# Nanobody design against a DUF2470 domain-containing protein

The target is a DUF2470 domain-containing protein from an Actinomycetes bacterium.

Target sequence: MALDPTDVRGVCDYMNDPSMTDHMRFIAEKLAGAELESTVLLVDITESTGAFTIEKNGKTREVSIPWTFPVTNRKDMKSALFALLDKALLG

Starting nanobody, numbered sequentially: DVQLVESGGGLVQAGGSLRLSCAASGFTYNTVYEYWGRQAPGKGREWVSFIQVKNGRTAYASSVKGRFTISRDNAKNTLYLQMNNLKPEDTALYYCAKLDVDDDGDYSVSWGQGTQVTVSS

Predicted structure:
């Protein structure tokens, strides 16, 4: 099942809002080695991964972080992101 | 609707301590995380500490680890941040936040207004 592109965009926009972006940065710091005070954006959601960009000091890299369960719909997208936050807390 | 009110900020000398409180009205067990963030003048918001409501698990930004302690009192519906060995770079507006999940499984965040902490050298 392909994810609805409108849902993917909507969830990415929601998570990248300034009110939510701290969560993206924490995930990237713990799970992808982002340096402190990096700018982190969620740029794509697939069934198996969330794709993030990490920017610091003018350098940008892209990482994909595998979900802890398959994402099949809009509700799964947010749940999978906050499951990564749980994983980051365990680390 | 959830309302968050922070208190306990103020002016303190470097090396000192403060305890911040965040009182929630309408707090429910549908909250997943509670956390503290801060914003220094002219800077973006920085996360400080998280507590997972379900199991009490905590996490800290590296800049505050070992100095700050997040906790909550379920009976008072209140989140705390104990801040020890304060440094001038800890000067910021400190705000609490709640990450909730609704009946449809959608996550949202509520913010408090913040309480100012100023650490003088």
């Amino acid at each position: 099942m392909a994810l609805d592109p409108t849902d993917v965009r909507g969830v990415c926009d929601y998570m990248n809002d300034p009110s939510m972006t701290d969560h993206m940065r924490f995930i990237a710091e713990k799970l992808a080695g982002a340096e402190l005070e990096s700018t982190v954006l969620l740029v794509d959601i697939t069934e198996s991964t969330g794709a993030f960009t990490i920017e610091k000091n003018g350098k940008t890299r892209e990482v994909s972080i595998p979900w802890t369960f398959p994402v099949t719909n809009r509700k799964d997208m947010k749940s999978a992101l906050f499951a990564l936050l749980d994983k980051a807390l365990l680390g | 609707d959830v309302q968050l009110v922070e208190s306990g900020g103020g002016l303190v000398q470097a090396g000192g301590s403060l305890r911040l409180s965040c009182a929630a009205s309408g707090f429910t067990y549908n909250t997943v995380y509670e956390y503290w963030g801060r914003q220094a003048p002219g800077k973006g918001r920085e996360w400080v500490s998280f507590i997972q409501v379900k199991n009490g698990r905590t996490a800290y930004a590296s800049s505050v680890k070992g100095r700050f302690t997040i906790s909550r009192d379920n009976a008072k519906n209140t989140l705390y941040l104990q801040m020890n060995n304060l440094k001038p770079e800890d000067t910021a507006l400190y705000y609490c936040a709640k990450l909730d999940v609704d009946d449809d499984g959608d996550y949202s965040v509520s913010w408090g207004q913040g309480t100012q902490v100023t650490v003088s050298s």

All structures and binding effects described here are computed, not measured.

## The CDR3 loop

The first candidate combines p.Leu99Phe, p.Tyr107Val and p.Val109Ile in the binder's CDR3, and is predicted to diminish binding. The set enlarges two hydrophobic side chains and removes the ring at 107. Neither this candidate nor the starting nanobody can be placed reliably on the target, so contacts offer no explanation. The starting sequence remains the working design.

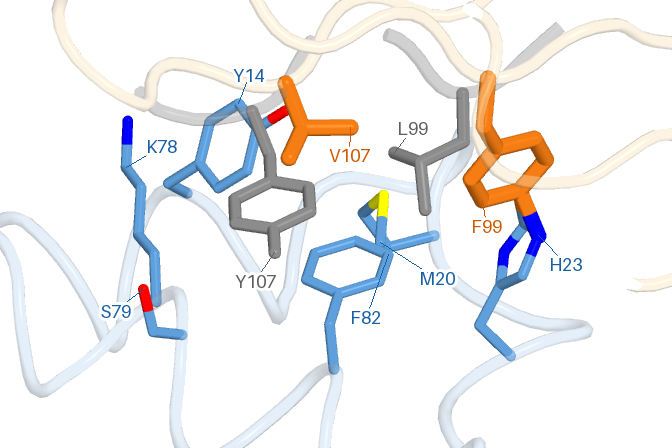
Binder changes p.Tyr107Val and p.Leu99Phe, with old side chains in gray, new ones in orange, and target residues including Tyr14, His23 and Phe82 in blue. The close-ups each come from a single predicted structure, whose polar contacts are dashed; a bond that most other predictions lack is treated as absent in the text.

Made alone, p.Leu99Ile is predicted to boost binding greatly. The nanobody now takes a well-defined position, with Ile99 against target Phe82. Isoleucine is the same size as leucine but branches nearer the backbone, which may suit the aromatic ring or steady the loop. The working design takes up Ile99.

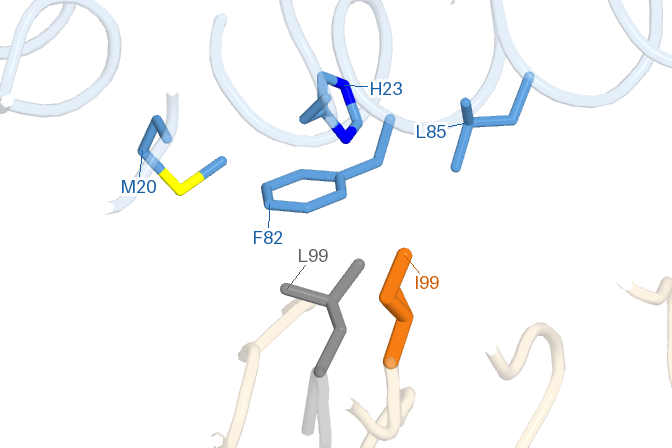
The p.Leu99Ile change beside target Met20, His23, Phe82 and Leu85.

Further along CDR3, p.Gly105Leu sharply diminishes predicted binding and is dropped. The glycine backbone hydrogen-bonds to target Ser79, whereas the leucine version has no dependable placement. There may be little room for a side chain here, or the loop may need a bend that glycine makes easily.

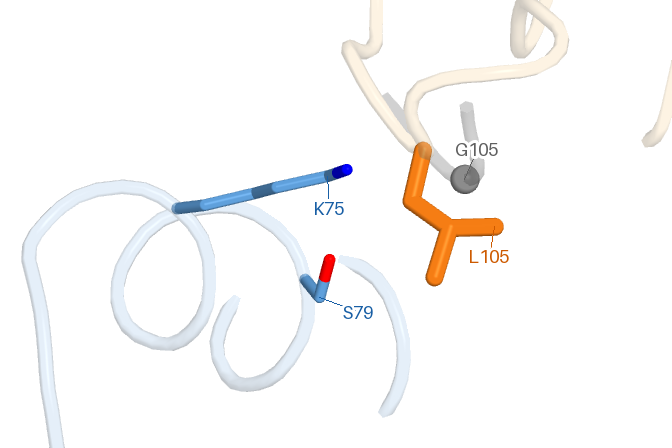
Target Lys75 and Ser79 near p.Gly105Leu.

With p.Val109Phe, also in CDR3, binding is predicted to diminish greatly. Val109 rests against target Phe82, and once it is replaced the complex is no longer modelled with confidence. The larger ring may not fit this particular arrangement of the interface, and the working design is unchanged.

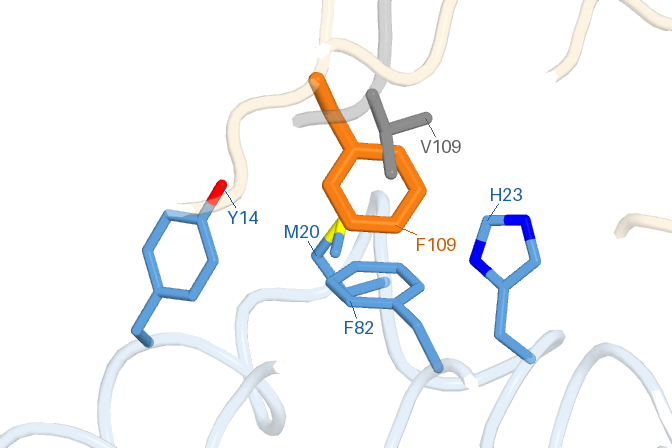
The p.Val109Phe change among target Tyr14, Met20, His23 and Phe82.

## Across the three loops

In CDR1, p.Val32Pro is predicted to diminish binding severely and is set aside. Neither residue keeps a steady hold on the target, yet the binder's Trp47, Tyr95 and Trp111 lose touch with target Arg25, Asp22 and Met20, respectively. The effect looks indirect, perhaps because proline constrains the backbone and disturbs how the nanobody sits.

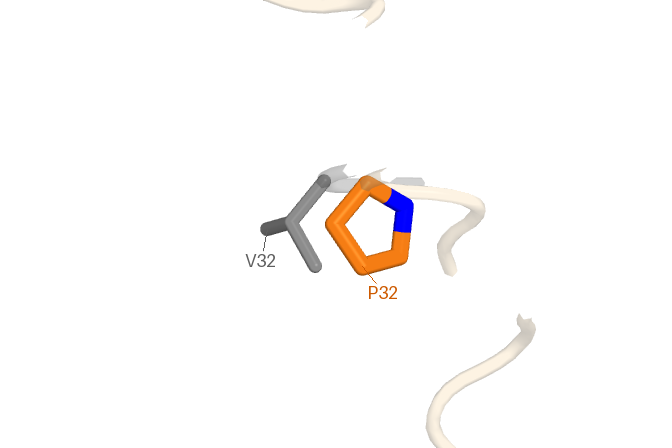
The p.Val32Pro change, with no target residue near enough to draw.

The CDR2 change p.Phe50Tyr diminishes predicted binding. Phe50 lies against target Phe26 and Leu85, while tyrosine, in a shifted complex, hydrogen-bonds to target Asp86 and meets Leu89 and Leu90. Some contacts appear elsewhere, but binder Tyr33 loses its own bond to Asp86 and its packing with Leu85 and Leu89. The new hydroxyl seems to cost more than it returns, so Phe50 stays.

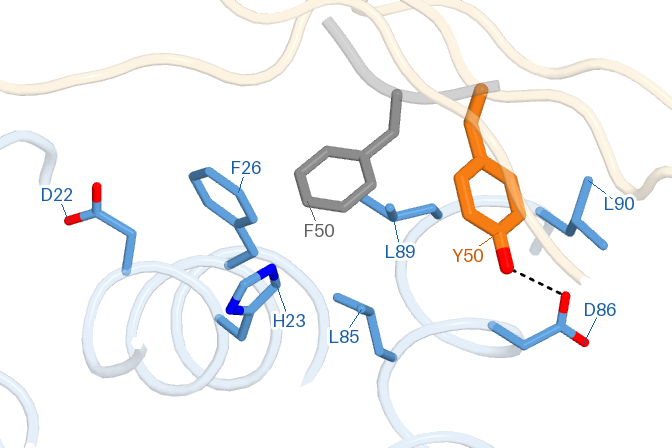
The p.Phe50Tyr change with target residues including Phe26, Leu85, Asp86 and Leu90.

A candidate joining p.Gln52Arg in CDR2 with p.Ser108Phe and p.Val109Phe in CDR3 is predicted to boost binding. Where glutamine hydrogen-bonds to target Asp86, the positively charged Arg52 forms a salt bridge and also leans on Leu90. Phe108 only grazes target Tyr14, and the serine it replaces has no lasting contact. Position 109 leaves target Phe82 for Ser19, Met20 and His23.

The nanobody also shifts, bringing its Tyr35 against target Phe26 and its framework Arg45 into a salt bridge with target Asp22. This may be why Phe109 is now accommodated, although no single change can take the credit. All three enter the working design.

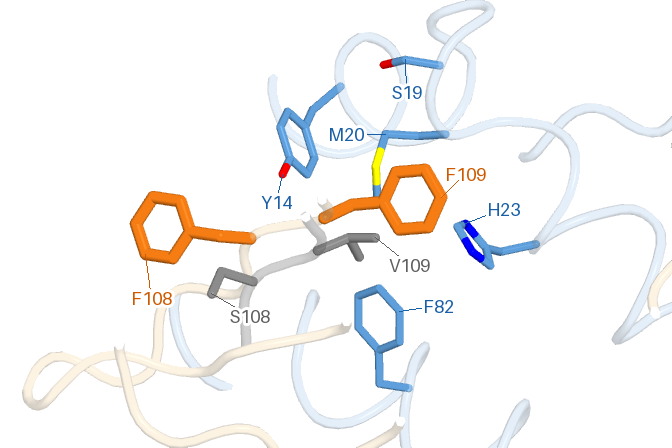
The p.Val109Phe and p.Ser108Phe changes near target Tyr14, Ser19, Met20, His23 and Phe82.

Shortening a CDR3 side chain through p.Ile99Val is predicted to diminish binding greatly. Valine still reaches target Phe82, but binder Arg57, Tyr107 and Phe109 lose contacts with target Leu90, Tyr14 and Ser19, respectively. Isoleucine, whose extra carbon may help seat the wider interface, is retained.

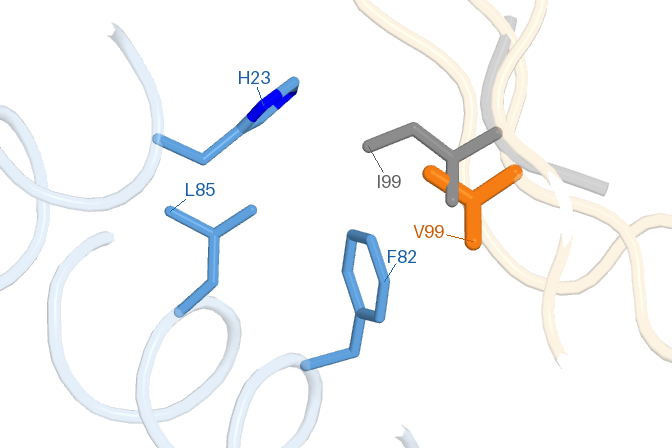
Target His23, Phe82 and Leu85 around p.Ile99Val.

## Around CDR1 and CDR2

On the current working design, p.Phe50Tyr strongly diminishes predicted binding and is discarded. Phe50 now sits among target Phe26, Leu85, Leu89 and Leu90, and the tyrosine version finds no convincing position. A hydroxyl is probably costly to bury in such a nonpolar patch.

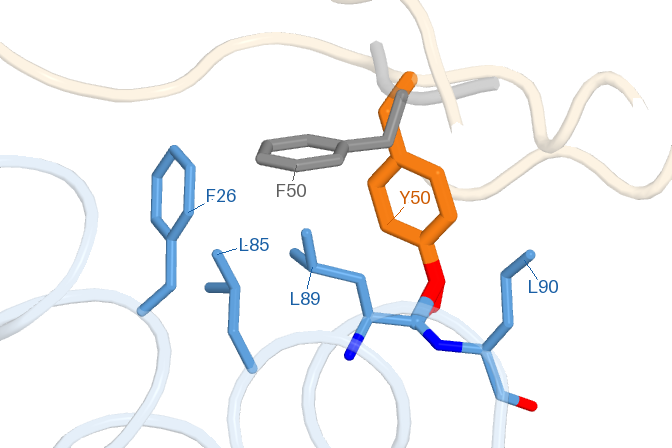
The p.Phe50Tyr change amid target Phe26, Leu85, Leu89 and Leu90.

The CDR1 change p.Tyr33Lys is expected to diminish binding greatly. Tyr33 hydrogen-bonds to target Asp86 and lies against both it and Leu90; with lysine, the binding geometry becomes uncertain. Lysine could in principle pair with the aspartate, but charge apparently cannot replace the ring and hydroxyl. Tyr33 stays.

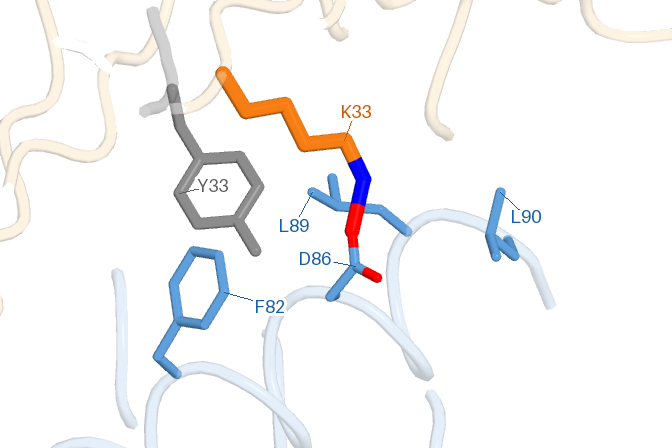
The p.Tyr33Lys change beside target Phe82, Asp86, Leu89 and Leu90.

Together, p.Tyr35Ser, p.Arg52Leu and p.Tyr107Ala, one in each CDR, are predicted to diminish binding severely, and none is kept. In the working design, Tyr35 engages target His23 and Phe26, Arg52 pairs with target Asp86, and Tyr107 covers target Lys78, Ser79 and Phe82. Without those rings and that charge no reliable complex emerges, though the individual effects cannot be separated.

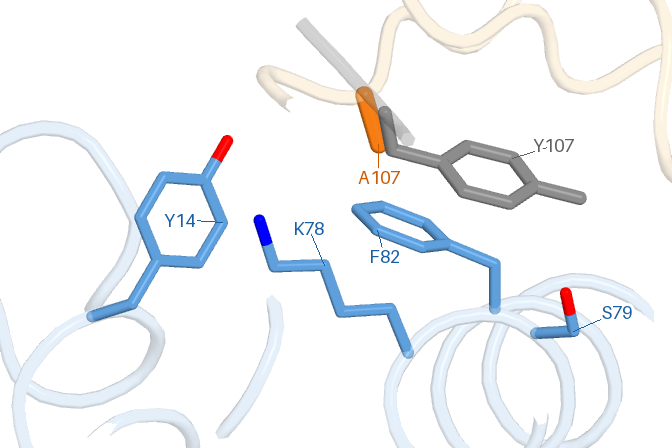
The p.Tyr107Ala change with target Tyr14, Lys78, Ser79 and Phe82.

Predicted binding diminishes steeply with p.Tyr35Arg in CDR1. Arginine keeps a hydrogen bond to target His23 and gains a salt bridge to Asp22, but gives up the ring's packing against His23 and Phe26. Binder Arg45 meanwhile loses its own bridge to Asp22, suggesting that the new charge merely displaces an existing partner. The working design keeps Tyr35.

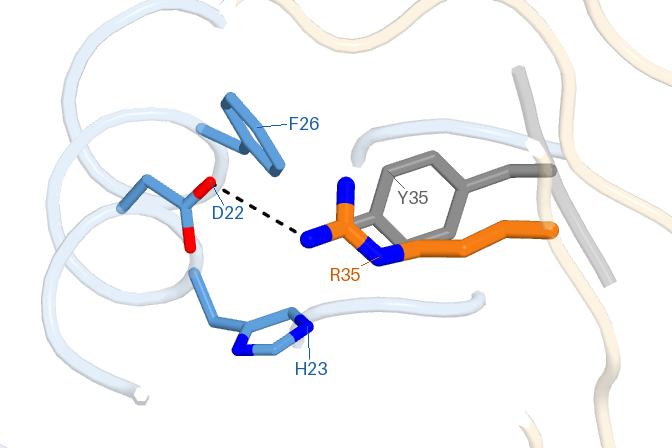
Target Asp22, His23 and Phe26 around p.Tyr35Arg.

Back in CDR2, p.Phe50Leu is predicted to diminish binding by a wide margin and is not adopted. Of the hydrophobic target patch that phenylalanine spans, leucine reaches only Leu90. Binder Tyr35 also parts from target Phe26, and binder Phe109 from target Ser19. Being nonpolar seems insufficient here without the breadth of the ring.

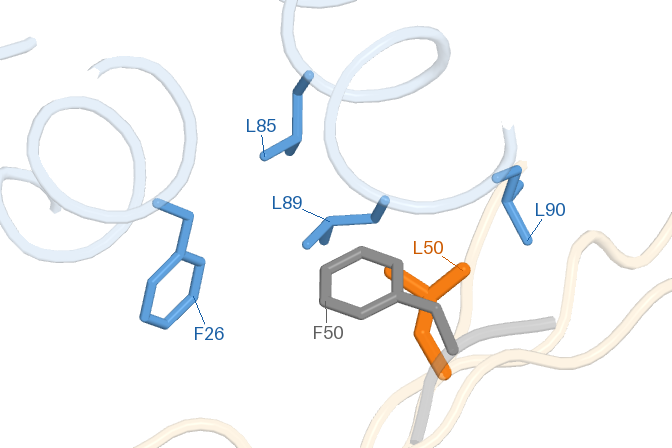
The p.Phe50Leu change facing target Phe26, Leu85, Leu89 and Leu90.

## The CDR3 and CDR2 contacts

Adding a hydroxyl in CDR3 through p.Phe109Tyr greatly diminishes computed binding, so Phe109 remains. Tyrosine still meets target Met20 and His23 but no longer Ser19. That small difference hardly explains so large an effect, although a poorly accommodated hydroxyl could contribute.

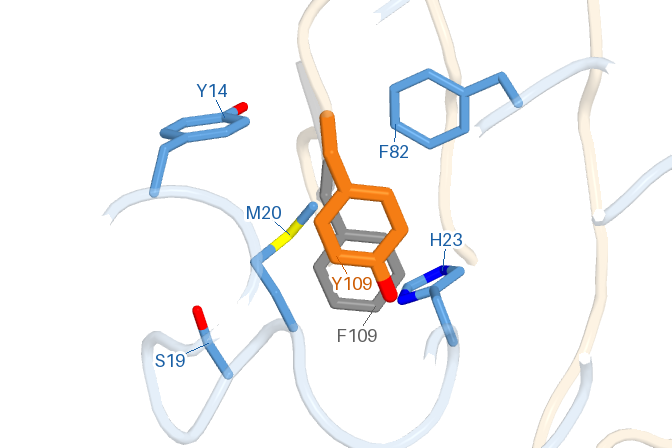
The p.Phe109Tyr change near target Tyr14, Ser19, Met20, His23 and Phe82.

Another candidate carries p.Phe50Trp and p.Ala59Phe in CDR2 with p.Ile99Asn in CDR3, and is predicted to diminish binding sharply. Phe50 and Ala59 both touch target Leu90, while Ile99 meets target Phe82; the altered nanobody cannot be positioned with confidence. Crowding near Leu90 and a polar group beside Phe82 are both plausible causes. The set is dropped.

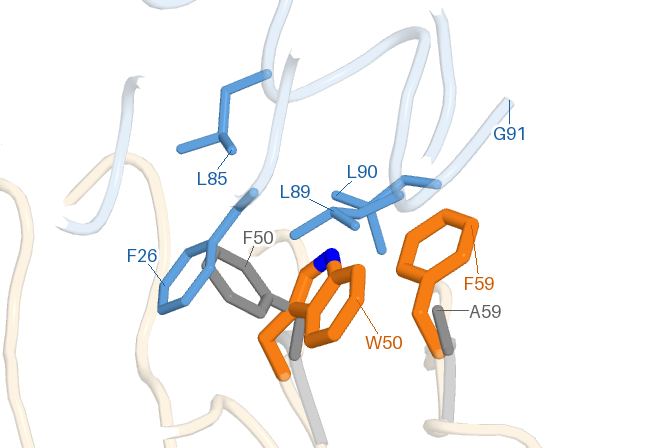
The p.Phe50Trp and p.Ala59Phe changes overlaid on the working design's pose, with target Phe26, Leu85, Leu89, Leu90 and Gly91.

The CDR3 reversion p.Ile99Leu is predicted to diminish binding greatly. Isoleucine's contact with target Phe82 gives way to an uncertain complex, even with the other adopted changes present. Since the two residues are isomers, shape is the likely reason, and Ile99 stays.

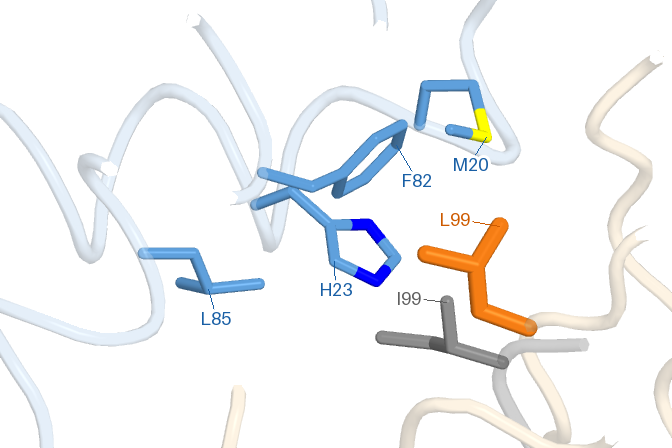
Target Met20, His23, Phe82 and Leu85 around p.Ile99Leu.

Elsewhere in CDR3, p.Tyr107Trp boosts predicted binding. Tryptophan preserves the packing against target Lys78, Ser79 and Phe82 and gains a hydrogen bond to Ser79, while the backbone bond to target Tyr14 disappears. Contact with target Ser19 passes from binder Phe109 to Trp111. The indole, a broad ring with a hydrogen-bond donor, may suit this partly polar surface. Trp107 joins the working design.

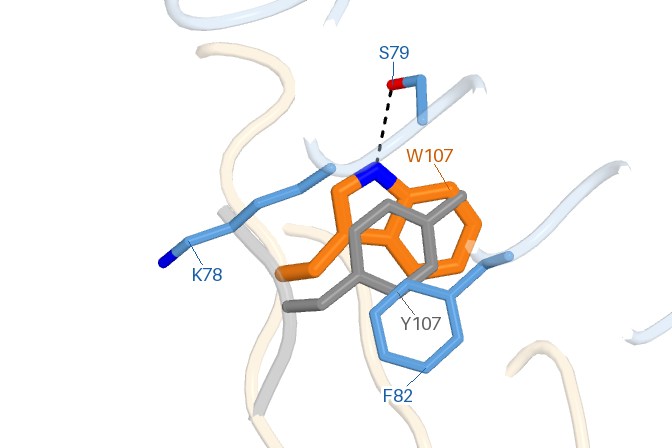
The p.Tyr107Trp change beside target Lys78, Ser79 and Phe82.

Restoring starting residues with p.Arg52Gln, p.Ile99Leu and p.Trp107Tyr is expected to diminish binding severely. The candidate gives up the charge facing target Asp86, the isoleucine at Phe82 and the indole at Ser79, and has no trustworthy placement. Leu99 might suffice to cause this, given its effect alone. None of the reversions is kept.

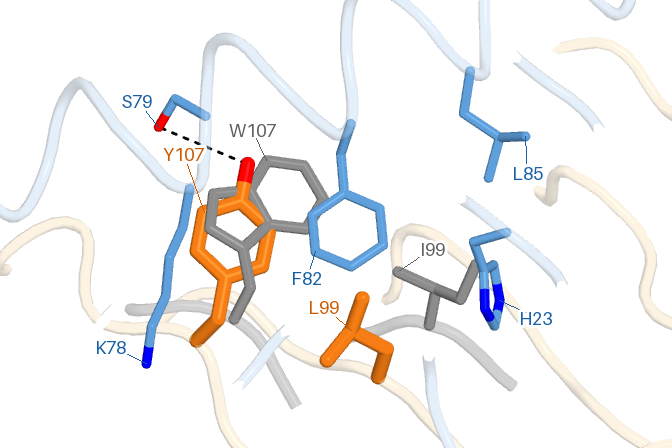
The p.Trp107Tyr and p.Ile99Leu changes with target His23, Lys78, Ser79, Phe82 and Leu85.

With p.Arg52Asn, p.Gly105Asp and p.Trp107Tyr combined, binding is predicted to diminish greatly, and the working design stands. The complex is poorly defined even though Ile99 is present. Asparagine cannot form the salt bridge to target Asp86, tyrosine offers a smaller ring, and aspartate adds bulk and charge where Gly105 just brushes target Lys75 and Ser79. Any of these may contribute.

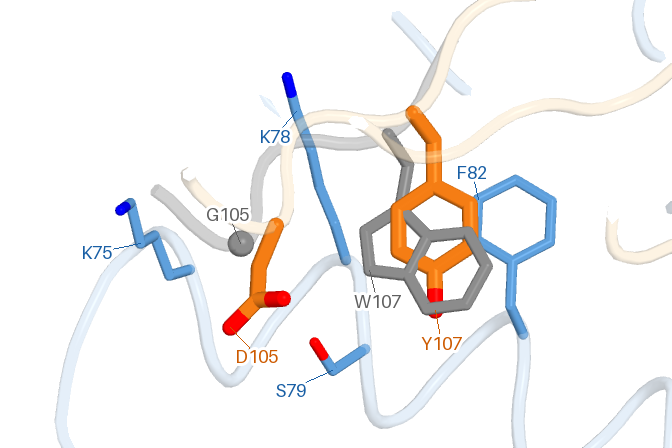
The p.Trp107Tyr and p.Gly105Asp changes near target Lys75, Lys78, Ser79 and Phe82.

## The interface as a whole

The best design carries p.Gln52Arg, p.Leu99Ile, p.Tyr107Trp, p.Ser108Phe and p.Val109Phe. Together they are predicted to boost binding greatly over the start, and the interface is modelled with confidence.

Final nanobody: DVQLVESGGGLVQAGGSLRLSCAASGFTYNTVYEYWGRQAPGKGREWVSFIRVKNGRTAYASSVKGRFTISRDNAKNTLYLQMNNLKPEDTALYYCAKIDVDDDGDWFFSWGQGTQVTVSS

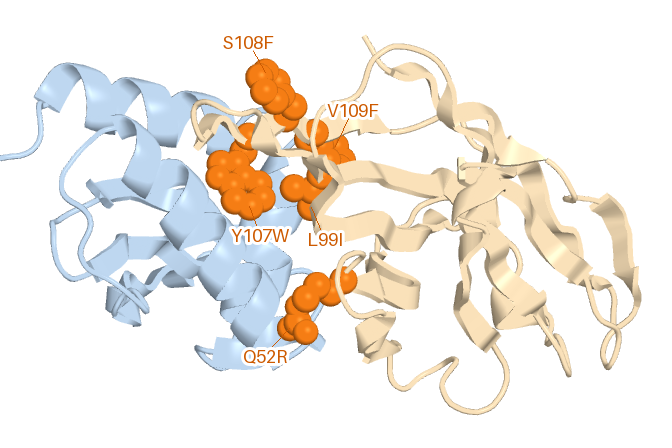
The whole final complex, with the target pale blue, the binder pale orange and the side chains that differ from the start as orange spheres.

The predictions favor a binder that fits closely around target Phe82, with isoleucine at position 99 and tryptophan at 107, the latter also bonding to target Ser79. Each is supported by a change made alone. They also favor phenylalanine at binder position 50, against target Leu85, Leu89 and Leu90. In the final arrangement, phenylalanine is preferred to tyrosine at 109, against target Met20 and His23.

Polar contacts accompany this packing. Target Asp86 is met by binder Tyr33 and Arg52, target His23 by binder Tyr35, and target Asp22 by framework Arg45. Framework Trp47 adds nonpolar cover over target Phe26 and Leu89. The predicted benefit of Arg52, Phe108 and Phe109 is established only as a group.

The predictions argue against leucine or valine at binder position 99, a hydroxyl or a smaller side chain at 50, proline at 32 and bulk at Gly105. They also disfavor trading the tyrosines at 33 and 35 for positive charges, even with acidic target residues close by. On this surface, side-chain shape appears to matter as much as matching charge or hydrophobicity.